Our target was the DeoR-like transcriptional repressor C-terminal sensor domain-containing protein from Actinomycetes.

Target sequence: MDQKDRIAKAALAEIPEDGAILLDAGTTTTRLAELLPTDRELTVVTNSVTIAAALSTRTNLTLMLLGGRLQPHNLAAVDTWSLRVLRDTYVDVAFIGAAGVSVSRGLTVVHGAEATVKRAVIAAARRTVLLADHTKIGTVDGVCFGALADIDLLITDTGVDAVAAEEISAAGPQVIST

Starting minibinder sequence: HISLGAYLLRLSLIWAADARRFQREIDALGGDSPRRQRLRHKLAKARSRAAHFLANGRRVAAEERRRLGLN

Nothing was measured in a lab: every structure and outcome here was a computer prediction.

## Trial 1: L11M+F53Y

The L11M+F53Y variant was predicted to bind far worse than the starting design. Binder L11, on the first helix, had rested against target Y90, and binder F53, on the second, against target D88. With both changed, the binder could not be placed reliably, and we could not divide the blame.

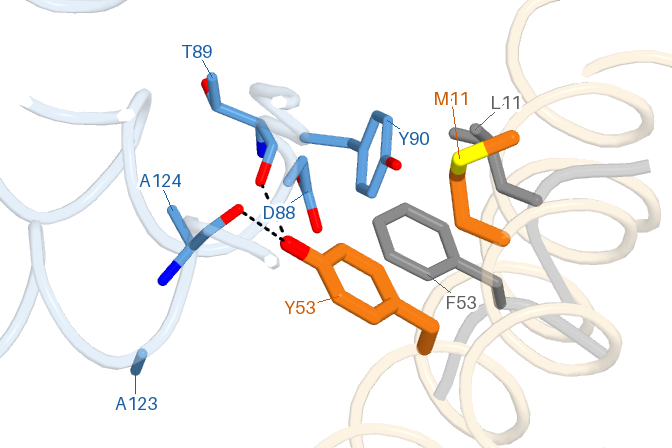
L11M+F53Y near target D88, T89 and Y90, with old side chains in gray, new ones in orange and target residues in blue. Only one of the repeated predictions is pictured each time, with dashes for its possible hydrogen bonds; the text follows the consensus of the predictions, so the two can differ.

## Trial 2: F53R

Checked in silico, F53R looked like a large downgrade. You might have expected arginine to pair with the acidic target D88, where the phenylalanine had packed, but no dependable complex emerged. A nearby opposite charge was apparently no substitute for the ring.

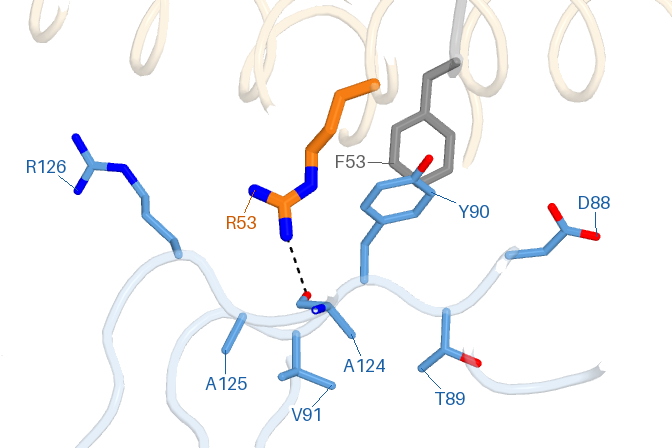
F53R with target residues including D88, Y90 and R126.

## Trial 3: I14E

Placed in the starting design, I14E shifted predicted binding unfavorably. Binder I14 had lain against target R126, and with glutamate there the binding arrangement became uncertain. Arginine has a hydrocarbon stem beneath its charge, so a nonpolar neighbor may have suited it better.

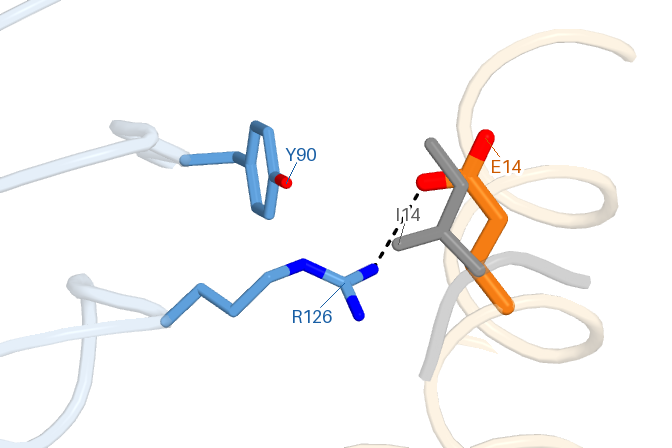
I14E beside target Y90 and R126.

## Trial 4: K45R

The prediction put K45R far below the starting design. Binder K45 had hydrogen-bonded to the backbone of target I122 and A125 while touching A123. Arginine kept the charge, yet the variant found no convincing position. Perhaps its broad, flat tip fitted poorly where lysine's compact amine had met the end of a target helix.

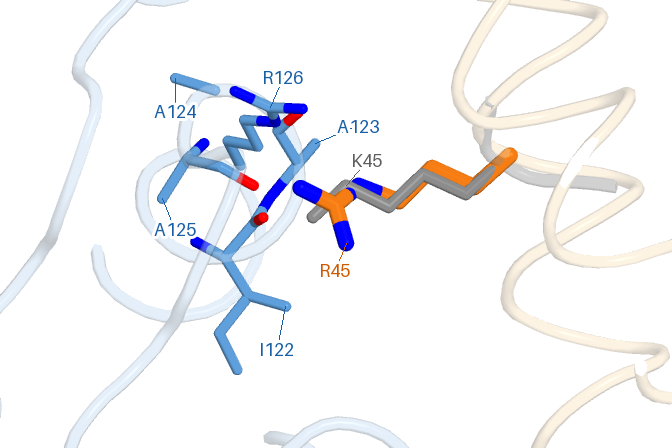
K45R laid onto the earlier design's pose, beside target I122, A123 and A125.

## Trial 5: L11V

The L11V variant was predicted to bind far better, and it became the best design so far. Valine packed against target Y90 as leucine had, and binder I14 now reached that ring too. The shorter side chain plausibly let the tyrosine settle against more of the first helix.

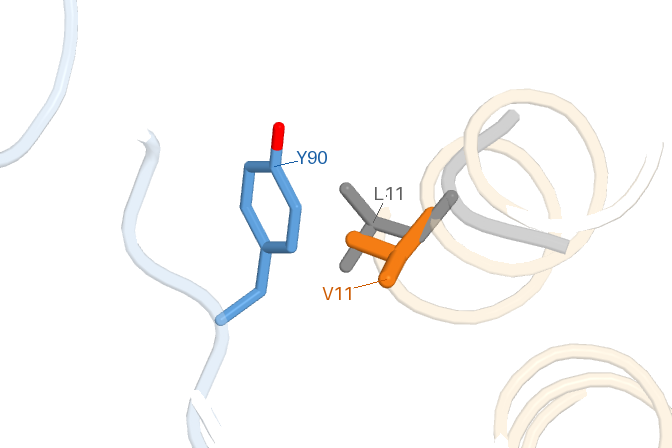
L11V next to target Y90.

## Trial 6: N56L

On the computer, N56L looked like an upgrade, and it was carried forward with V11. Binder position 56 traded a hydrogen bond to target D88 for packing against it. Farther away, binder R38 lay against target A149 and lost polar contacts with I151, D152 and G172. These contacts did not readily explain the gain, although leucine's greater preference for helices may have helped.

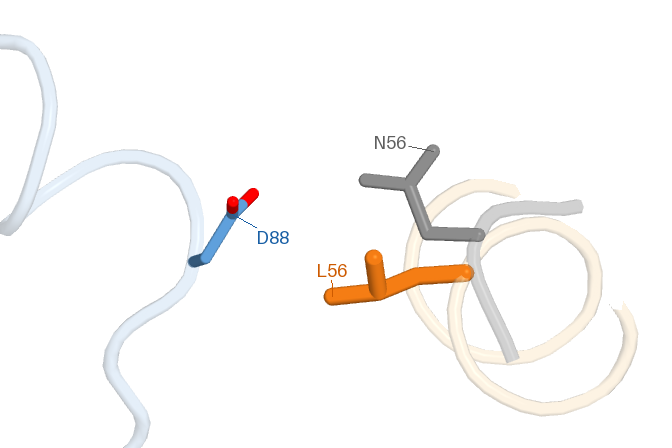
N56L next to target D88.

## Trial 7: V11A+H52S

Introducing V11A+H52S into the best design so far weakened modelled binding sharply. Alanine still touched target Y90, but serine kept none of histidine's hold on target R87 and D88. Binder H41 and R49 also lost hydrogen bonds to target D150 and the A123 backbone, respectively, though binder R49 and F53 gained some packing. Serine's short reach was a likely cause, but neither replacement was tested alone.

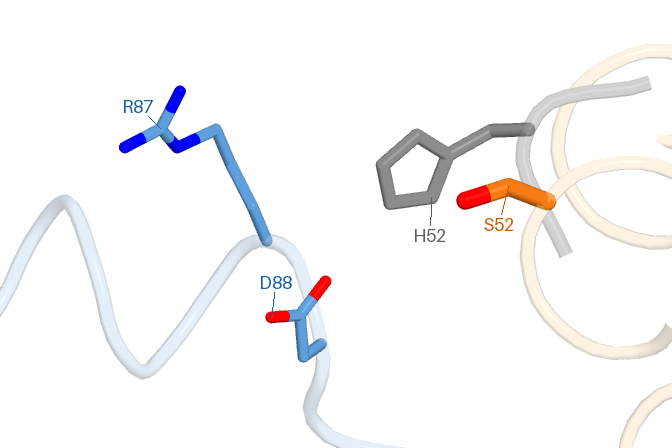
H52S beside target R87 and D88.

## Trial 8: K45Y+F53Y

In predicted binding, K45Y+F53Y ranked far below the best design so far. The pair removed the lysine that bonded to the backbone of target I122 and A125, and added a hydroxyl to the ring beside target D88. No trustworthy complex remained to show which mattered more.

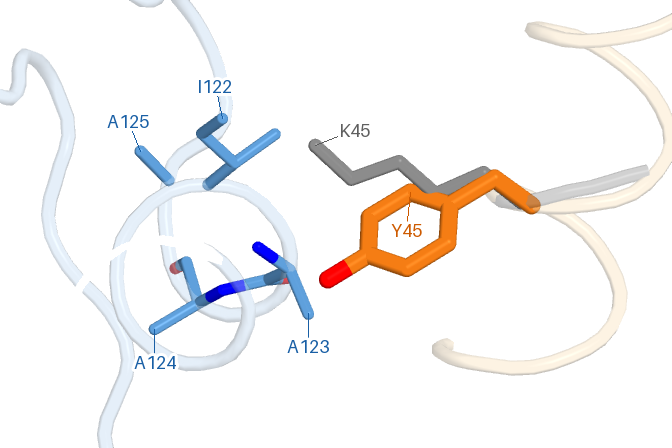
K45Y superimposed on the earlier design's pose, near target I122, A123 and A125.

## Trial 9: R49V+H52Q

The R49V+H52Q variant was computed to bind far worse. Binder R49 had hydrogen-bonded to the backbone of target R87, T89 and A123, while binder H52 had engaged target R87 and D88. Afterward, the binder's placement was unresolved. Valine's side chain cannot donate hydrogen bonds, which suggested an explanation without clearing the glutamine.

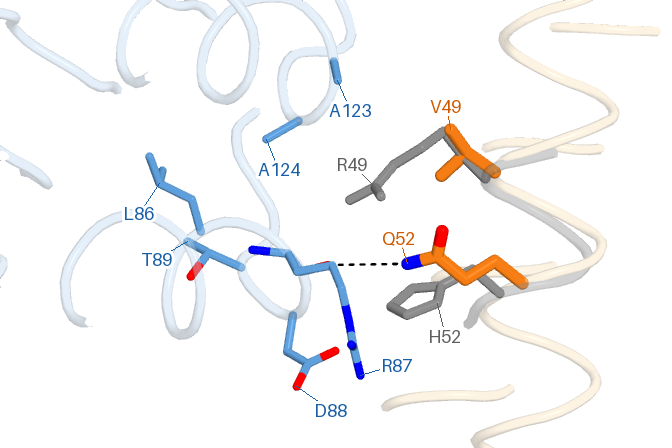
R49V+H52Q among target R87, D88, T89 and A123.

## Trial 10: R49Y+L56F

An in silico check of R49Y+L56F pointed to a large downgrade. Phenylalanine packed against target D88 as leucine had, but tyrosine merely leaned on target A123, without arginine's bonds to the backbone. Binder K45 gained a hydrogen bond to the backbone of that alanine, while binder H41 lost its bond to target D150 and binder H52 its packing on target R87. Losing the arginine seemed costly, though a second replacement again clouded the reading.

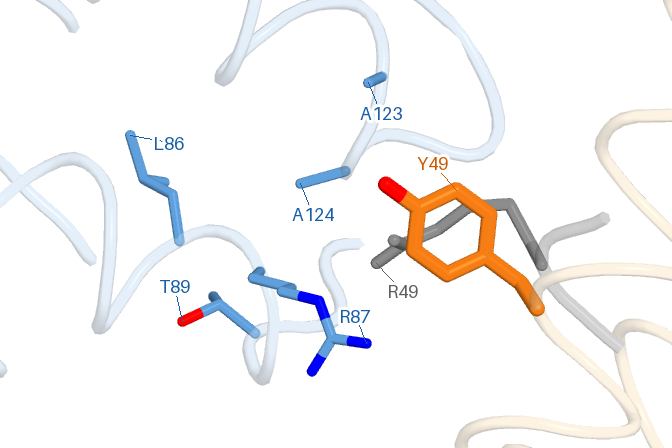
R49Y near target R87, T89 and A123.

## Trial 11: K45W+F53H

K45W+F53H, placed in the best design so far, moved predicted binding strongly for the worse. A bulky indole replaced the amine that had bonded to the target backbone, and a smaller, more polar ring replaced the phenylalanine at target D88. Either might have done the damage, and the complex was too uncertain to tell us.

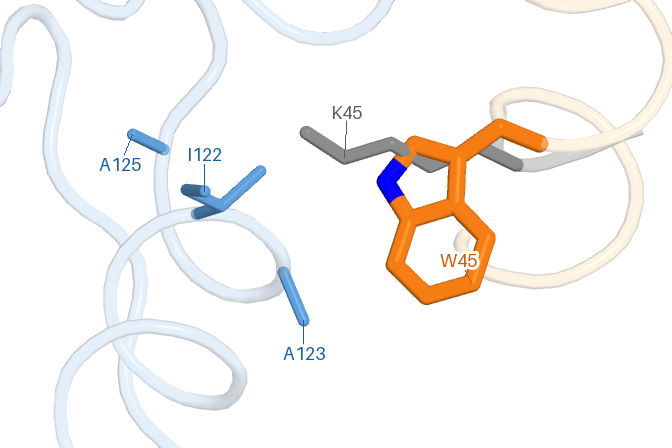
K45W near target I122, A123 and A125.

## Trial 12: I14E+W15Y

The calculation placed I14E+W15Y far below the best design so far. Here the new contacts looked attractive: binder E14 formed a salt bridge with target R126, binder Y15 hydrogen-bonded to the backbone of target A124, and binder F53 reached target Y90. Gone, however, were isoleucine's packing on target Y90 and R126 and tryptophan's on target A125. The added contacts apparently could not repay the lost nonpolar cover.

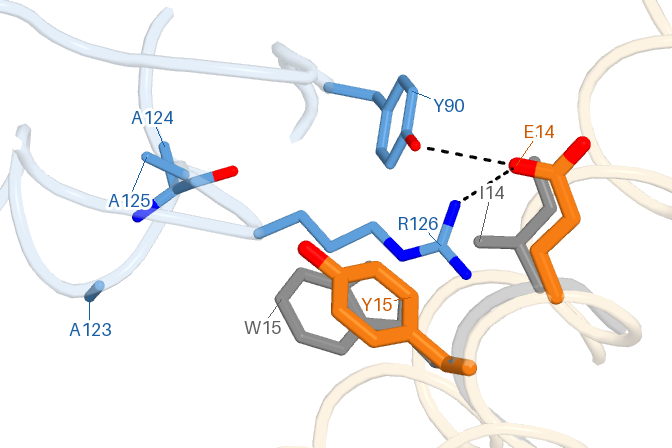
I14E+W15Y with target Y90, A124, A125 and R126.

## Trial 13: R38Q

The R38Q variant was predicted to bind about as well as the best design so far, and it was not kept. Arginine had packed against target A149 and G172. Glutamine touched only the glycine, hydrogen-bonding to its backbone, while binder H41 added packing on target D150. The positive charge at binder position 38 seemed dispensable.

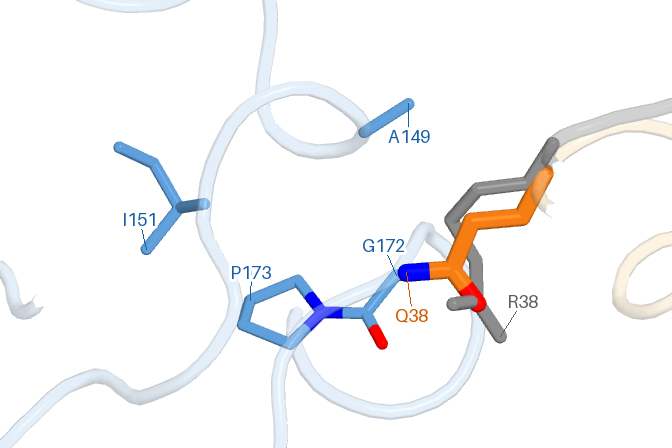
R38Q beside target A149 and G172.

## Trial 14: F53T

Evaluated computationally, F53T looked like a downgrade. Phenylalanine had rested on target D88, whereas threonine made no consistent contact with the target. Together with F53R, this suggested that the ring supplied packing that neither a short polar side chain nor a long charged one could match.

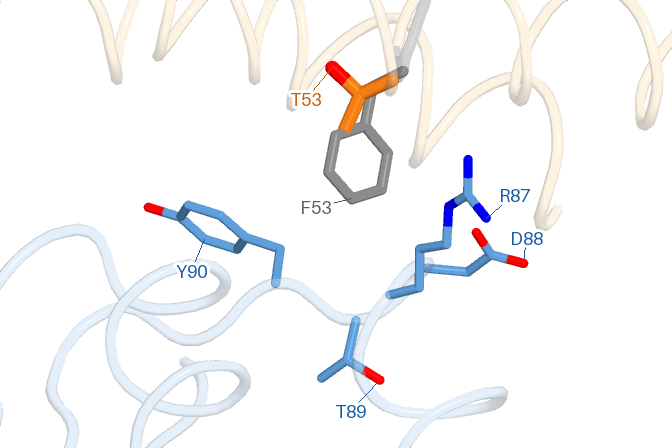
F53T with target R87, D88, T89 and Y90.

## Trial 15: L8Y+R38F

Adding L8Y+R38F shifted predicted binding favorably, and both joined V11 and L56 in the best design so far. Binder L8 had made no lasting contact, and tyrosine only grazed target D88. Phenylalanine took over arginine's packing on target A149 and G172, small residues that may suit a flat, nonpolar ring. Binder H41 gained packing on target A149 and D150, while binder R49 lost its bond to the target T89 backbone. Neither replacement could be credited alone.

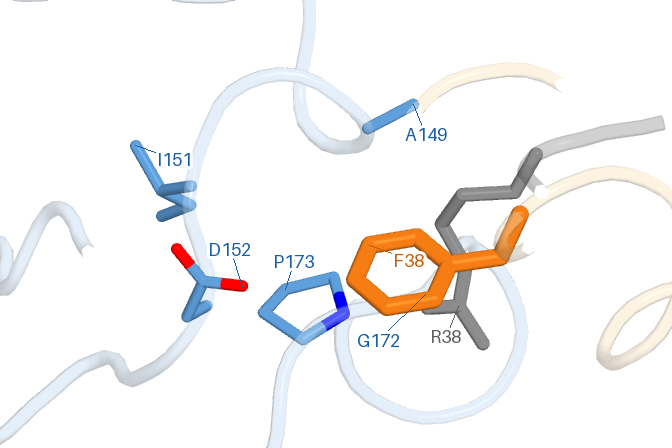
R38F near target A149, G172 and P173.

## Trial 16: E25Q

E25Q came out level with the best design so far in the prediction, and it was not carried forward. Neither glutamate nor glutamine at this first-helix position stayed in touch with the target, which probably explained why removing the charge mattered so little.

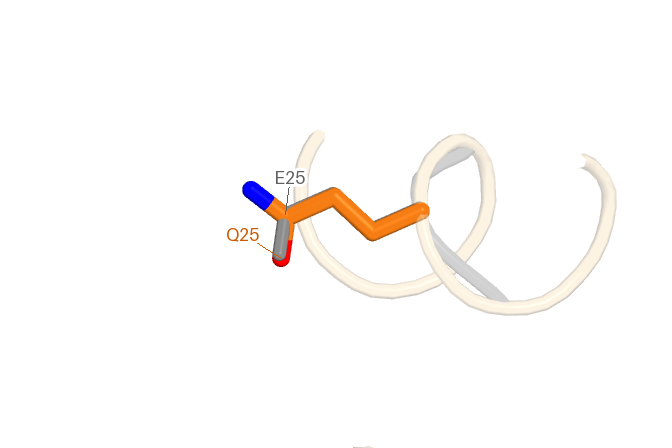
E25Q, with no target residue close enough to be drawn.

## Trial 17: H52Y

The H52Y variant was computed to bind about as well as the best design so far, so histidine stayed. Like histidine, tyrosine hydrogen-bonded to target R87 and D88, and it packed against both, while binder R49 lost packing on target A123. Either polar ring seemed able to do this job.

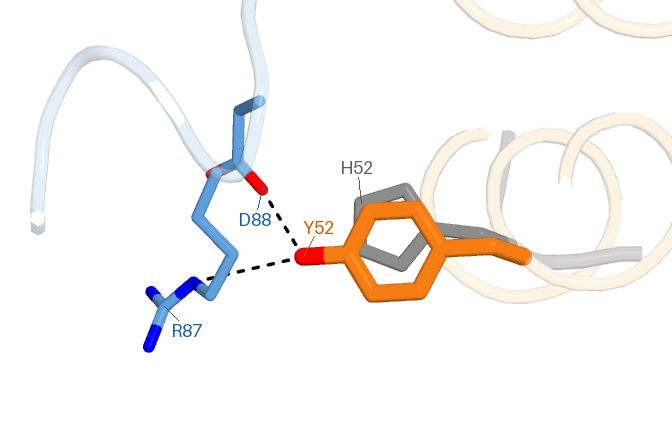
H52Y beside target R87 and D88.

## The final design and what the target favored

The best design overall was that of trial 15. It carried L8Y+L11V+R38F+N56L and was predicted to bind far better than the start.

Final sequence: HISLGAYYLRVSLIWAADARRFQREIDALGGDSPRRQFLRHKLAKARSRAAHFLALGRRVAAEERRRLGLN

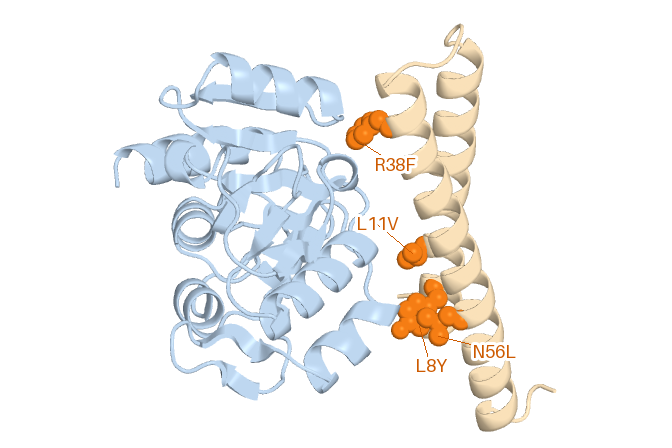
The whole final complex, with the target in pale blue, the binder in pale orange and the side chains that differ from the start as orange spheres.

So what did this target want? On the binder's first helix, the predictions favored nonpolar cover for target Y90 and R126: a compact valine at 11, the clearest single gain, with isoleucine at 14 and tryptophan at 15. Binder D18 supplied a salt bridge to target R126, though it was never varied.

On the second helix, they favored lysine at 45 and arginine at 49 to hydrogen-bond with the target backbone, although R49 was only ever changed alongside another residue. Around target R87 and D88, they favored a hydrogen-bonding ring at binder position 52, phenylalanine at 53 and leucine at 56. Binder position 38 did not need a charge, and phenylalanine served well there in company with binder Y8. Binder H41 and K42 met target D150 and D152, but their importance went untested.

The predictions argued against replacing binder K45, even with arginine, against exchanging the ring at 53 for arginine or threonine, and against giving up packing at 14 for an acid, however inviting the nearby opposite charge looked.